Q: The target is a ferrochelatase from Kyanoviridae: MKQEFLDAKFALIPNFISPEHAEQCASELRHTISIGNYESDWDVAPNASSISDPTFGLEIMCDKNSLINDIVGEYLVPTYCFSRIYRTGDSLPKHTDRAACEVSLTVHLDGDAEWLFACYDNELSLNPGDAVLYLGHVVPHYRVDPYKGKEYLQFFMHYVRTRGCHKEVYFDKRDMEVNEKKLMEELYGI

The starting minibinder is: MKEELKEIMRELLKQSSDALIRFGIQFWNGLKKNAPKMSPEEVKRIAKDEKEALFEVIDEAEQ

In silico complex, binder last:
Amino acid sequence: MKQEFLDAKFALIPNFISPEHAEQCASELRHTISIGNYESDWDVAPNASSISDPTFGLEIMCDKNSLINDIVGEYLVPTYCFSRIYRTGDSLPKHTDRAACEVSLTVHLDGDAEWLFACYDNELSLNPGDAVLYLGHVVPHYRVDPYKGKEYLQFFMHYVRTRGCHKEVYFDKRDMEVNEKKLMEELYGI
Amino acid sequence: MKEELKEIMRELLKQSSDALIRFGIQFWNGLKKNAPKMSPEEVKRIAKDEKEALFEVIDEAEQ
């Protein structure tokens, strides 16, 4: 796995969390949505619901840090996690992510149809609890087709390399352009 | 404060990187929660100290 990742810049991680754990996360996500604690992505994924830094995601980022460090070959520090619940017809076109997503995972939680995730031209099918680890800032990634099921539940986890040029975005979930001034604006409105 | 944070972080990293990262997440959540009761300069200083302490401890461990 480590050598495959270092060569390809992505890897499928089967059972990254257990299927039972994935089911628990999906249940928590559906509950959070049911009480209105989500944002809409109408201009990117018009049917999707988005949740920033879900508690279960932050816990998994902690609990899996040493595993991911071992695969990547260096210490990583978190930037943020993010869940998007996709619905029928939603898509994810080919793109690369900003600096805060230097090292990323997508973790499959639940879905009523298969939805292939692609890194470069490699199409990957995930079961609940599987993840894809990829260098999100450099690896083009996308969903192959618009979603054909009713709901697809997943979340992203993001880290930066401590020996890389993006470590300055540690745990503020902002681009390299965002600095301590932006944090002060969020907290104090200045 | 940086040196005090580094002592704590060294002990946590001896346990695991998971423990160190959990401390970091808890520290930043606490800073954000308390920030309205603090001056912007205090928040900026504390955030800088934590970032520097964390990266210095990781760098020491990689030596």
């Amino acid at each position: 796995m480590k050598q495959e990742f270092l060569d390809a810049k992505f890897a499928l991680i089967p059972n990254f969390i257990s299927p039972e754990h994935a089911e628990q996360c999906a249940s928590e996500l559906r509950h959070t949505i049911s009480i209105g604690n989500y944002e809409s992505d109408w201009d990117v994924a018009p049917n999707a619901s988005s949740i920033s830094d879900p508690t279960f995601g932050l816990e998994i980022m902690c609990d899996k840090n040493s595993l991911i460090n071992d695969i990547v070959g260096e210490y990583l520090v978190p930037t943020y996690c993010f869940s998007r619940i996709y619905r029928t017809g939603d898509s994810l076109p080919k793109h690369t992510d900003r600096a805060a997503c230097e090292v990323s995972l997508t973790v499959h939680l639940d879905g009523d149809a298969e939805w292939l995730f692609a890194c470069y031209d490699n199409e990957l099918s995930l079961n609940p609890g599987d993840a894809v680890l990829y260098l999100g800032h450099v690896v083009p990634h996308y969903r192959v087709d618009p979603y054909k099921g009713k709901e697809y539940l997943q979340f992203f986890m993001h880290y930066v390399r401590t020996r890389g040029c993006h470590k300055e975005v540690y745990f503020d979930k902002r681009d390299m352009e965002v600095n301590e001034k932006k944090l002060m604006e969020e907290l104090y409105g200045i | 404060m940086k040196e005090e944070l580094k002592e704590i972080m060294r002990e946590l990293l001896k346990q695991s990187s998971d423990a160190l990262i959990r401390f970091g997440i808890q520290f930043w959540n606490g800073l954000k929660k308390n920030a309205p009761k603090m001056s912007p300069e205090e928040v900026k200083r504390i955030a800088k100290d934590e970032k520097e302490a964390l990266f210095e401890v990781i760098d020491e461990a990689e030596q």

A: All structures and binding effects here, however plausible, are computed rather than measured.

Q: The first step is L13K/K48L/E62L. Binder residues Leu13 and Glu62 rest against target Tyr75, Glu62 forms a salt bridge with target Arg163, and Lys48 has no stable partner. What happens?

A: It ranks far worse than the start, with no reliable binding arrangement. Leucine cannot pair with Arg163, and lysine puts charge beside an aromatic ring; either could contribute.

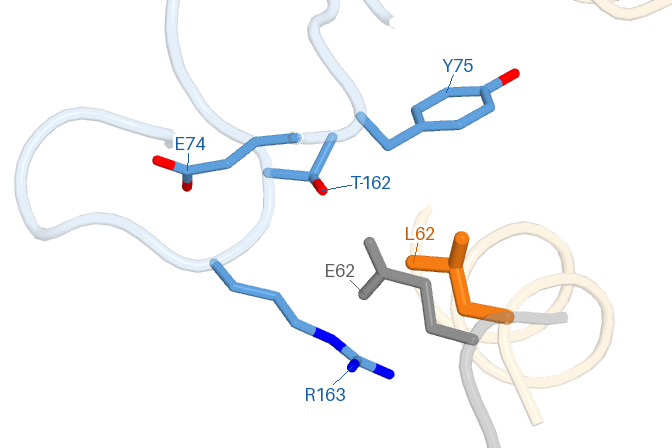
E62L near target Tyr75, Thr162 and Arg163, with the old side chain gray, the new orange and target residues blue. Dashes in these pictures mark polar contacts in a single prediction; some don't hold up in repeat predictions, and the text doesn't count them.

Q: What about S17T/M38Y/A61Y? Binder Ser17 hydrogen-bonds to target Asn65, Asn69 and the Ser66 backbone. Met38's backbone bonds to target Tyr188, and Ala61 grazes target Tyr75.

A: This is predicted to diminish binding sharply, leaving the binder's placement uncertain. Threonine keeps the hydroxyl, but its methyl may crowd that polar site. Either tyrosine could also interfere.

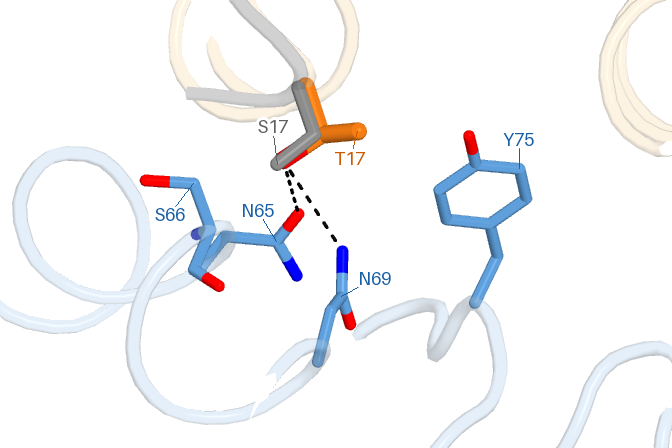
S17T beside target Asn65, Ser66, Asn69 and Tyr75.

Q: And L13K/K48E, changing the leucine against target Tyr75 and the lysine with no partner?

A: It comes out far behind in the prediction, without a dependable complex. Since Lys48 holds no lasting contact, losing the hydrophobic leucine is the likelier cause.

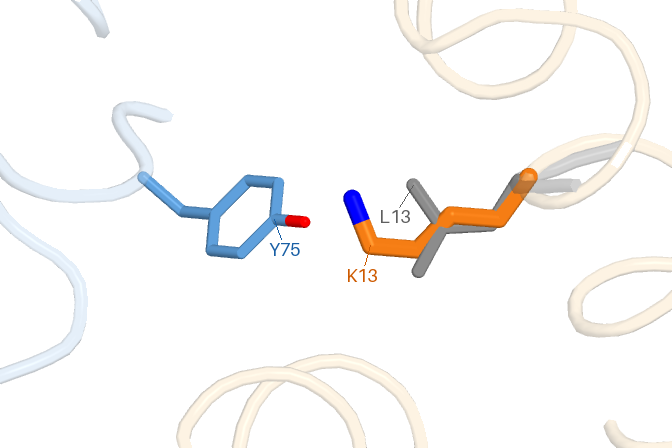
L13K overlaid on the earlier pose, beside target Tyr75.

Q: Next is P40V/L54I/A61G. Binder Pro40 meets target Met184 and Tyr188, Leu54 meets target Val77 and Tyr170, and Ala61 brushes target Tyr75.

A: The variant ranks much worse and finds no convincing fit. Isoleucine branches closer to the backbone and glycine weakens helices, so the binder's third helix may suffer.

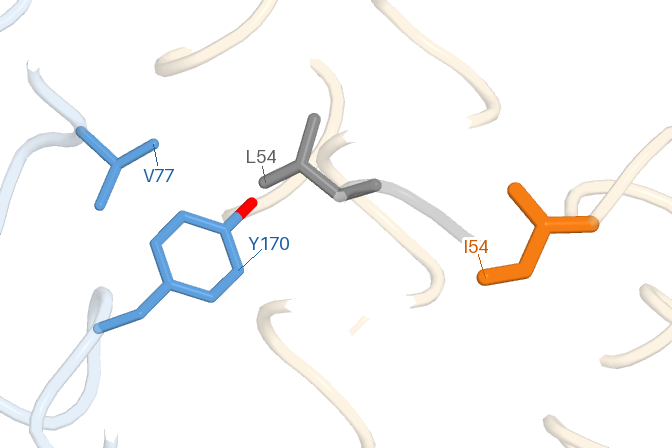
L54I overlaid on the earlier pose, near target Val77 and Tyr170.

Q: How does R22K/A61G fare? Binder Arg22 lies against target Cys62 and forms a salt bridge with Asp63; Ala61 skims target Tyr75.

A: It is expected to reduce affinity greatly, and its docking is unreliable. Lysine keeps the charge but lacks arginine's broad hydrogen-bonding tip. Glycine could equally be responsible.

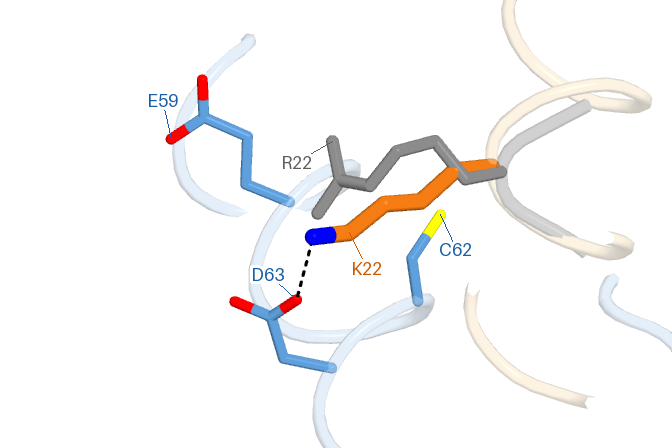
R22K with target Glu59, Cys62 and Asp63.

Q: Consider L13Q/D18R/A61M. Binder Leu13 and, lightly, Ala61 touch target Tyr75. Asp18 contacts target Cys62 and Asp63 and hydrogen-bonds to Asn65 and Ser66.

A: The prediction puts it far behind, with no trustworthy interface. Arginine probably cannot replace a short side chain that accepts backbone hydrogen bonds, and glutamine makes position 13 polar.

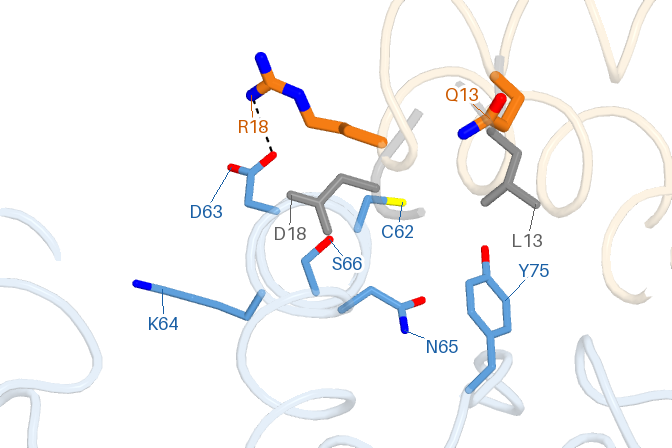
D18R and L13Q near target Asp63, Asn65, Ser66 and Tyr75.

Q: What of L54M/E62Q? Binder Leu54 sits against target Val77 and Tyr170, while Glu62 touches target Tyr75 and pairs with Arg163.

A: This ranks better and becomes the running best. Met54 keeps Tyr170 but loses Val77. Gln62 trades the salt bridge for hydrogen bonds to target Thr162 and the Tyr75 backbone, while its own backbone bonds to Arg163. An amide both donates and accepts hydrogen bonds, which may suit this site, though methionine could share the credit.

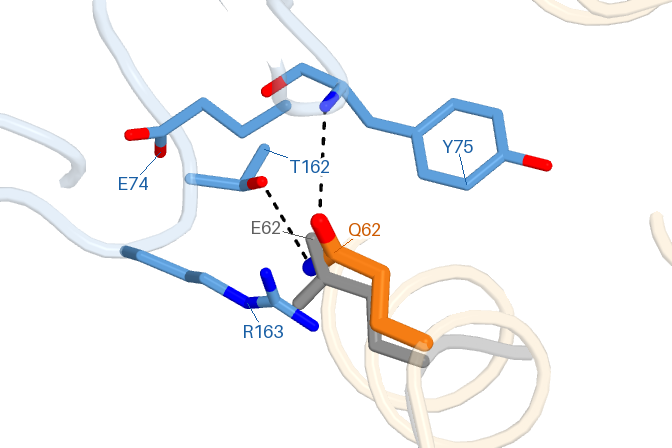
E62Q among target Tyr75, Thr162 and Arg163.

Q: Building on that, I25V/K32Y/A35G? Binder Ile25 nestles among target Leu58, Cys62, Pro78 and Phe171. Lys32 grazes target Asp53 and Met176, and Ala35 skims target Leu183 and Leu187.

A: Binding is predicted to diminish steeply, and no clear arrangement emerges. Valine may underfill the hydrophobic patch, and glycine may loosen the binder's second helix.

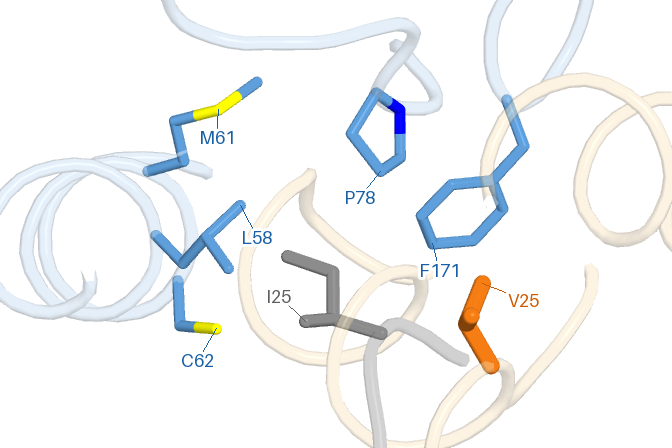
I25V overlaid on the earlier pose, near target Leu58, Cys62, Pro78 and Phe171.

Q: And E50M/D59N/A61I? Binder Glu50 hydrogen-bonds to target Tyr170, Asp59 brushes target Lys167, and Ala61 now rests on target Tyr75.

A: It ranks far below the running best, its position unresolved. Methionine presumably forfeits the hydrogen bond, and isoleucine may crowd Tyr75.

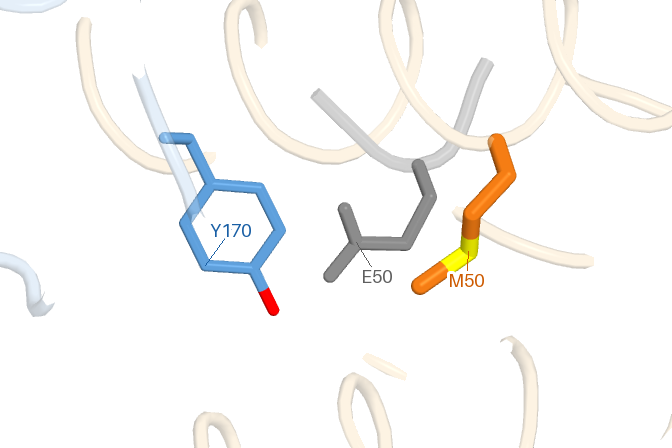
E50M beside target Tyr170.

Q: Take G24Q/W28Y. Binder Gly24 lightly touches target Tyr170 and Phe171, while Trp28 covers both and target Met176.

A: A large reduction in affinity is expected. Both new residues contact only Phe171; binder Ile25 also loses target Pro78, and Glu50 no longer lies against Tyr170. Tyrosine may be too small to span the patch, or glutamine may wedge the surfaces apart.

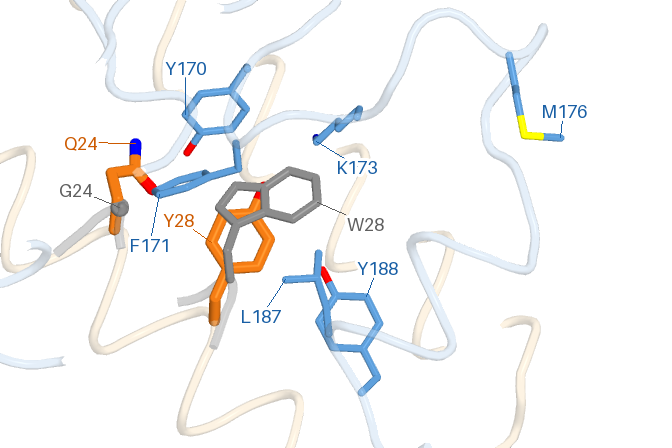
W28Y and G24Q near target Tyr170, Phe171 and Met176.

Q: What follows from L13I/I21L/D59T? Binder Leu13 meets target Tyr75, Ile21 fits among target Cys62, Asn65, Val77 and Pro78, and Asp59 grazes target Lys167.

A: It comes out well behind in the prediction. Ile13 retains Tyr75, but Leu21 loses Cys62 and Val77, and Thr59 has no stable partner. Shape, beyond hydrophobicity, seems to matter at position 21.

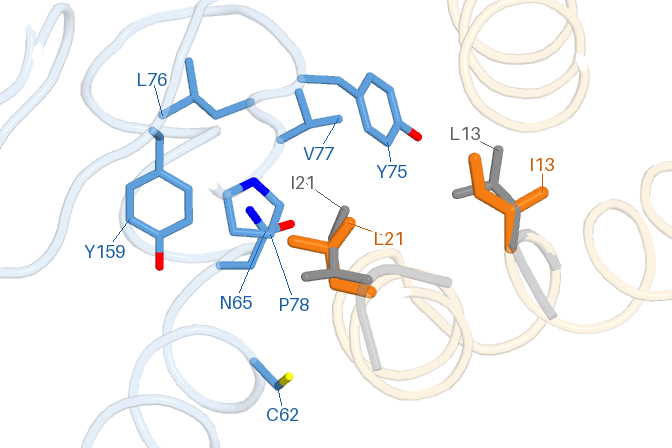
I21L and L13I near target Cys62, Tyr75, Val77 and Pro78.

Q: How about F55N/Q62Y? Binder Phe55 contacts target Val77, Thr162, Lys167 and Tyr170; Gln62 hydrogen-bonds to target Tyr75, Thr162 and Arg163.

A: The pair ranks far worse, with no credible placement. Asparagine removes a broad nonpolar surface, and tyrosine probably cannot reproduce glutamine's bonds.

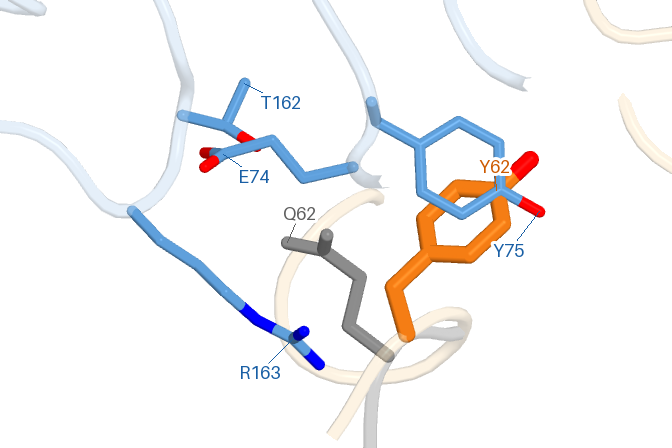
Q62Y overlaid on the earlier pose, near target Tyr75, Thr162 and Arg163.

Q: And L31F/P40R? Binder Leu31 skims target Met176, and Pro40 touches target Met184 and Tyr188.

A: It ranks about level, so the running best stays. Phe31 settles against Met176, while Arg40 keeps Met184 but loses Tyr188. The effects may cancel, or both may be small.

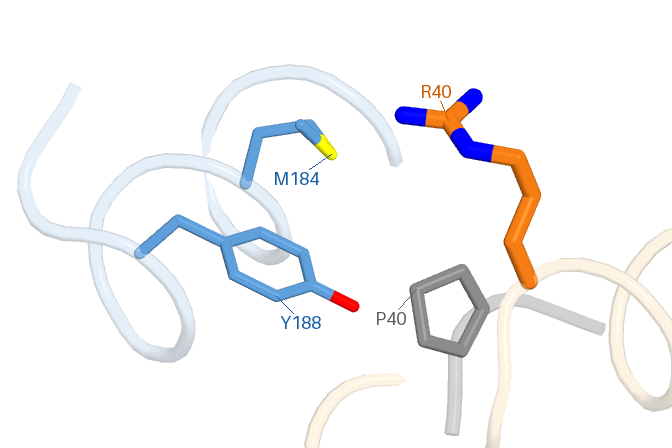
P40R beside target Met184 and Tyr188.

Q: What does K32P/Q62N do? Binder Lys32 brushes target Asp53 and Met176, and Gln62 bonds to target Tyr75, Thr162 and Arg163.

A: It is predicted to diminish binding severely, and the complex is poorly defined. Proline likely disrupts the second helix, and asparagine may be too short to reach glutamine's partners.

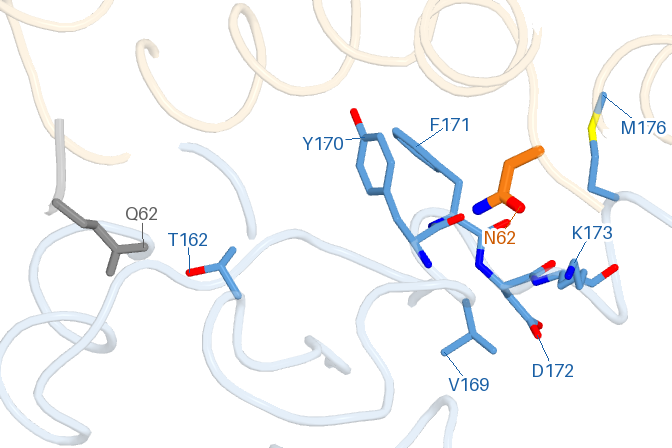
Q62N overlaid on the earlier pose, with target Thr162, Tyr170 and Phe171.

Q: Consider D18N/N29V/K32F. Binder Asp18 hydrogen-bonds to target Asn65 and Ser66, beside Cys62 and Asp63. Asn29 grazes target Leu58, and Lys32 grazes target Asp53 and Met176.

A: This is expected to enhance affinity and becomes the running best. Asn18 loses the bond to Ser66's side chain but adds one to Asp63's backbone, perhaps also easing charge repulsion. Phe32 rests against Met176, while Val29 only skims Leu58. No replacement is tested alone, so the credit stays undivided.

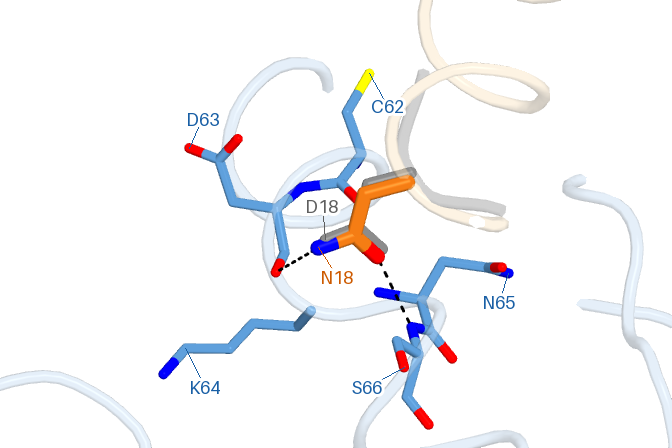
D18N with target Cys62, Asp63, Asn65 and Ser66.

Q: Which design is best overall?

A: The one carrying D18N/N29V/K32F/L54M/E62Q, which ranks far better than the start and has a confidently predicted interface: MKEELKEIMRELLKQSSNALIRFGIQFWVGLFKNAPKMSPEEVKRIAKDEKEAMFEVIDEAQQ

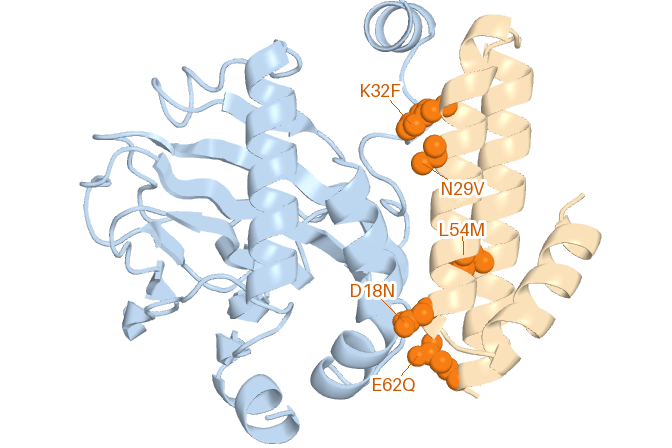
The final complex, with target pale blue, binder pale orange and changed side chains as orange spheres.

Q: What does this target want from a binder?

A: Every step combines replacements, so individual preferences are inferences. The predictions favor a closely fitted hydrophobic center: binder Ile21 and Ile25 around target Pro78, Trp28 over target Tyr170 and Phe171, and Met54 and Phe55 against target Val77 and Tyr170. Binder Leu13, Ile58 and small Ala61 flank target Tyr75, and Phe32 reaches target Met176.

Around that center, they favor polar side chains of the appropriate length: binder Ser17 and Asn18 at target Asn65 and Ser66, Arg22 at target Asp63, Glu50 at target Tyr170, and Gln62 at target Tyr75, Thr162 and Arg163.

They disfavor polar residues at binder positions 13 and 55, bulk at 18, 24 and 61, smaller side chains at 25 and 28, and new glycines or prolines within helices. Even conservative replacements call for caution at the closely fitted sites.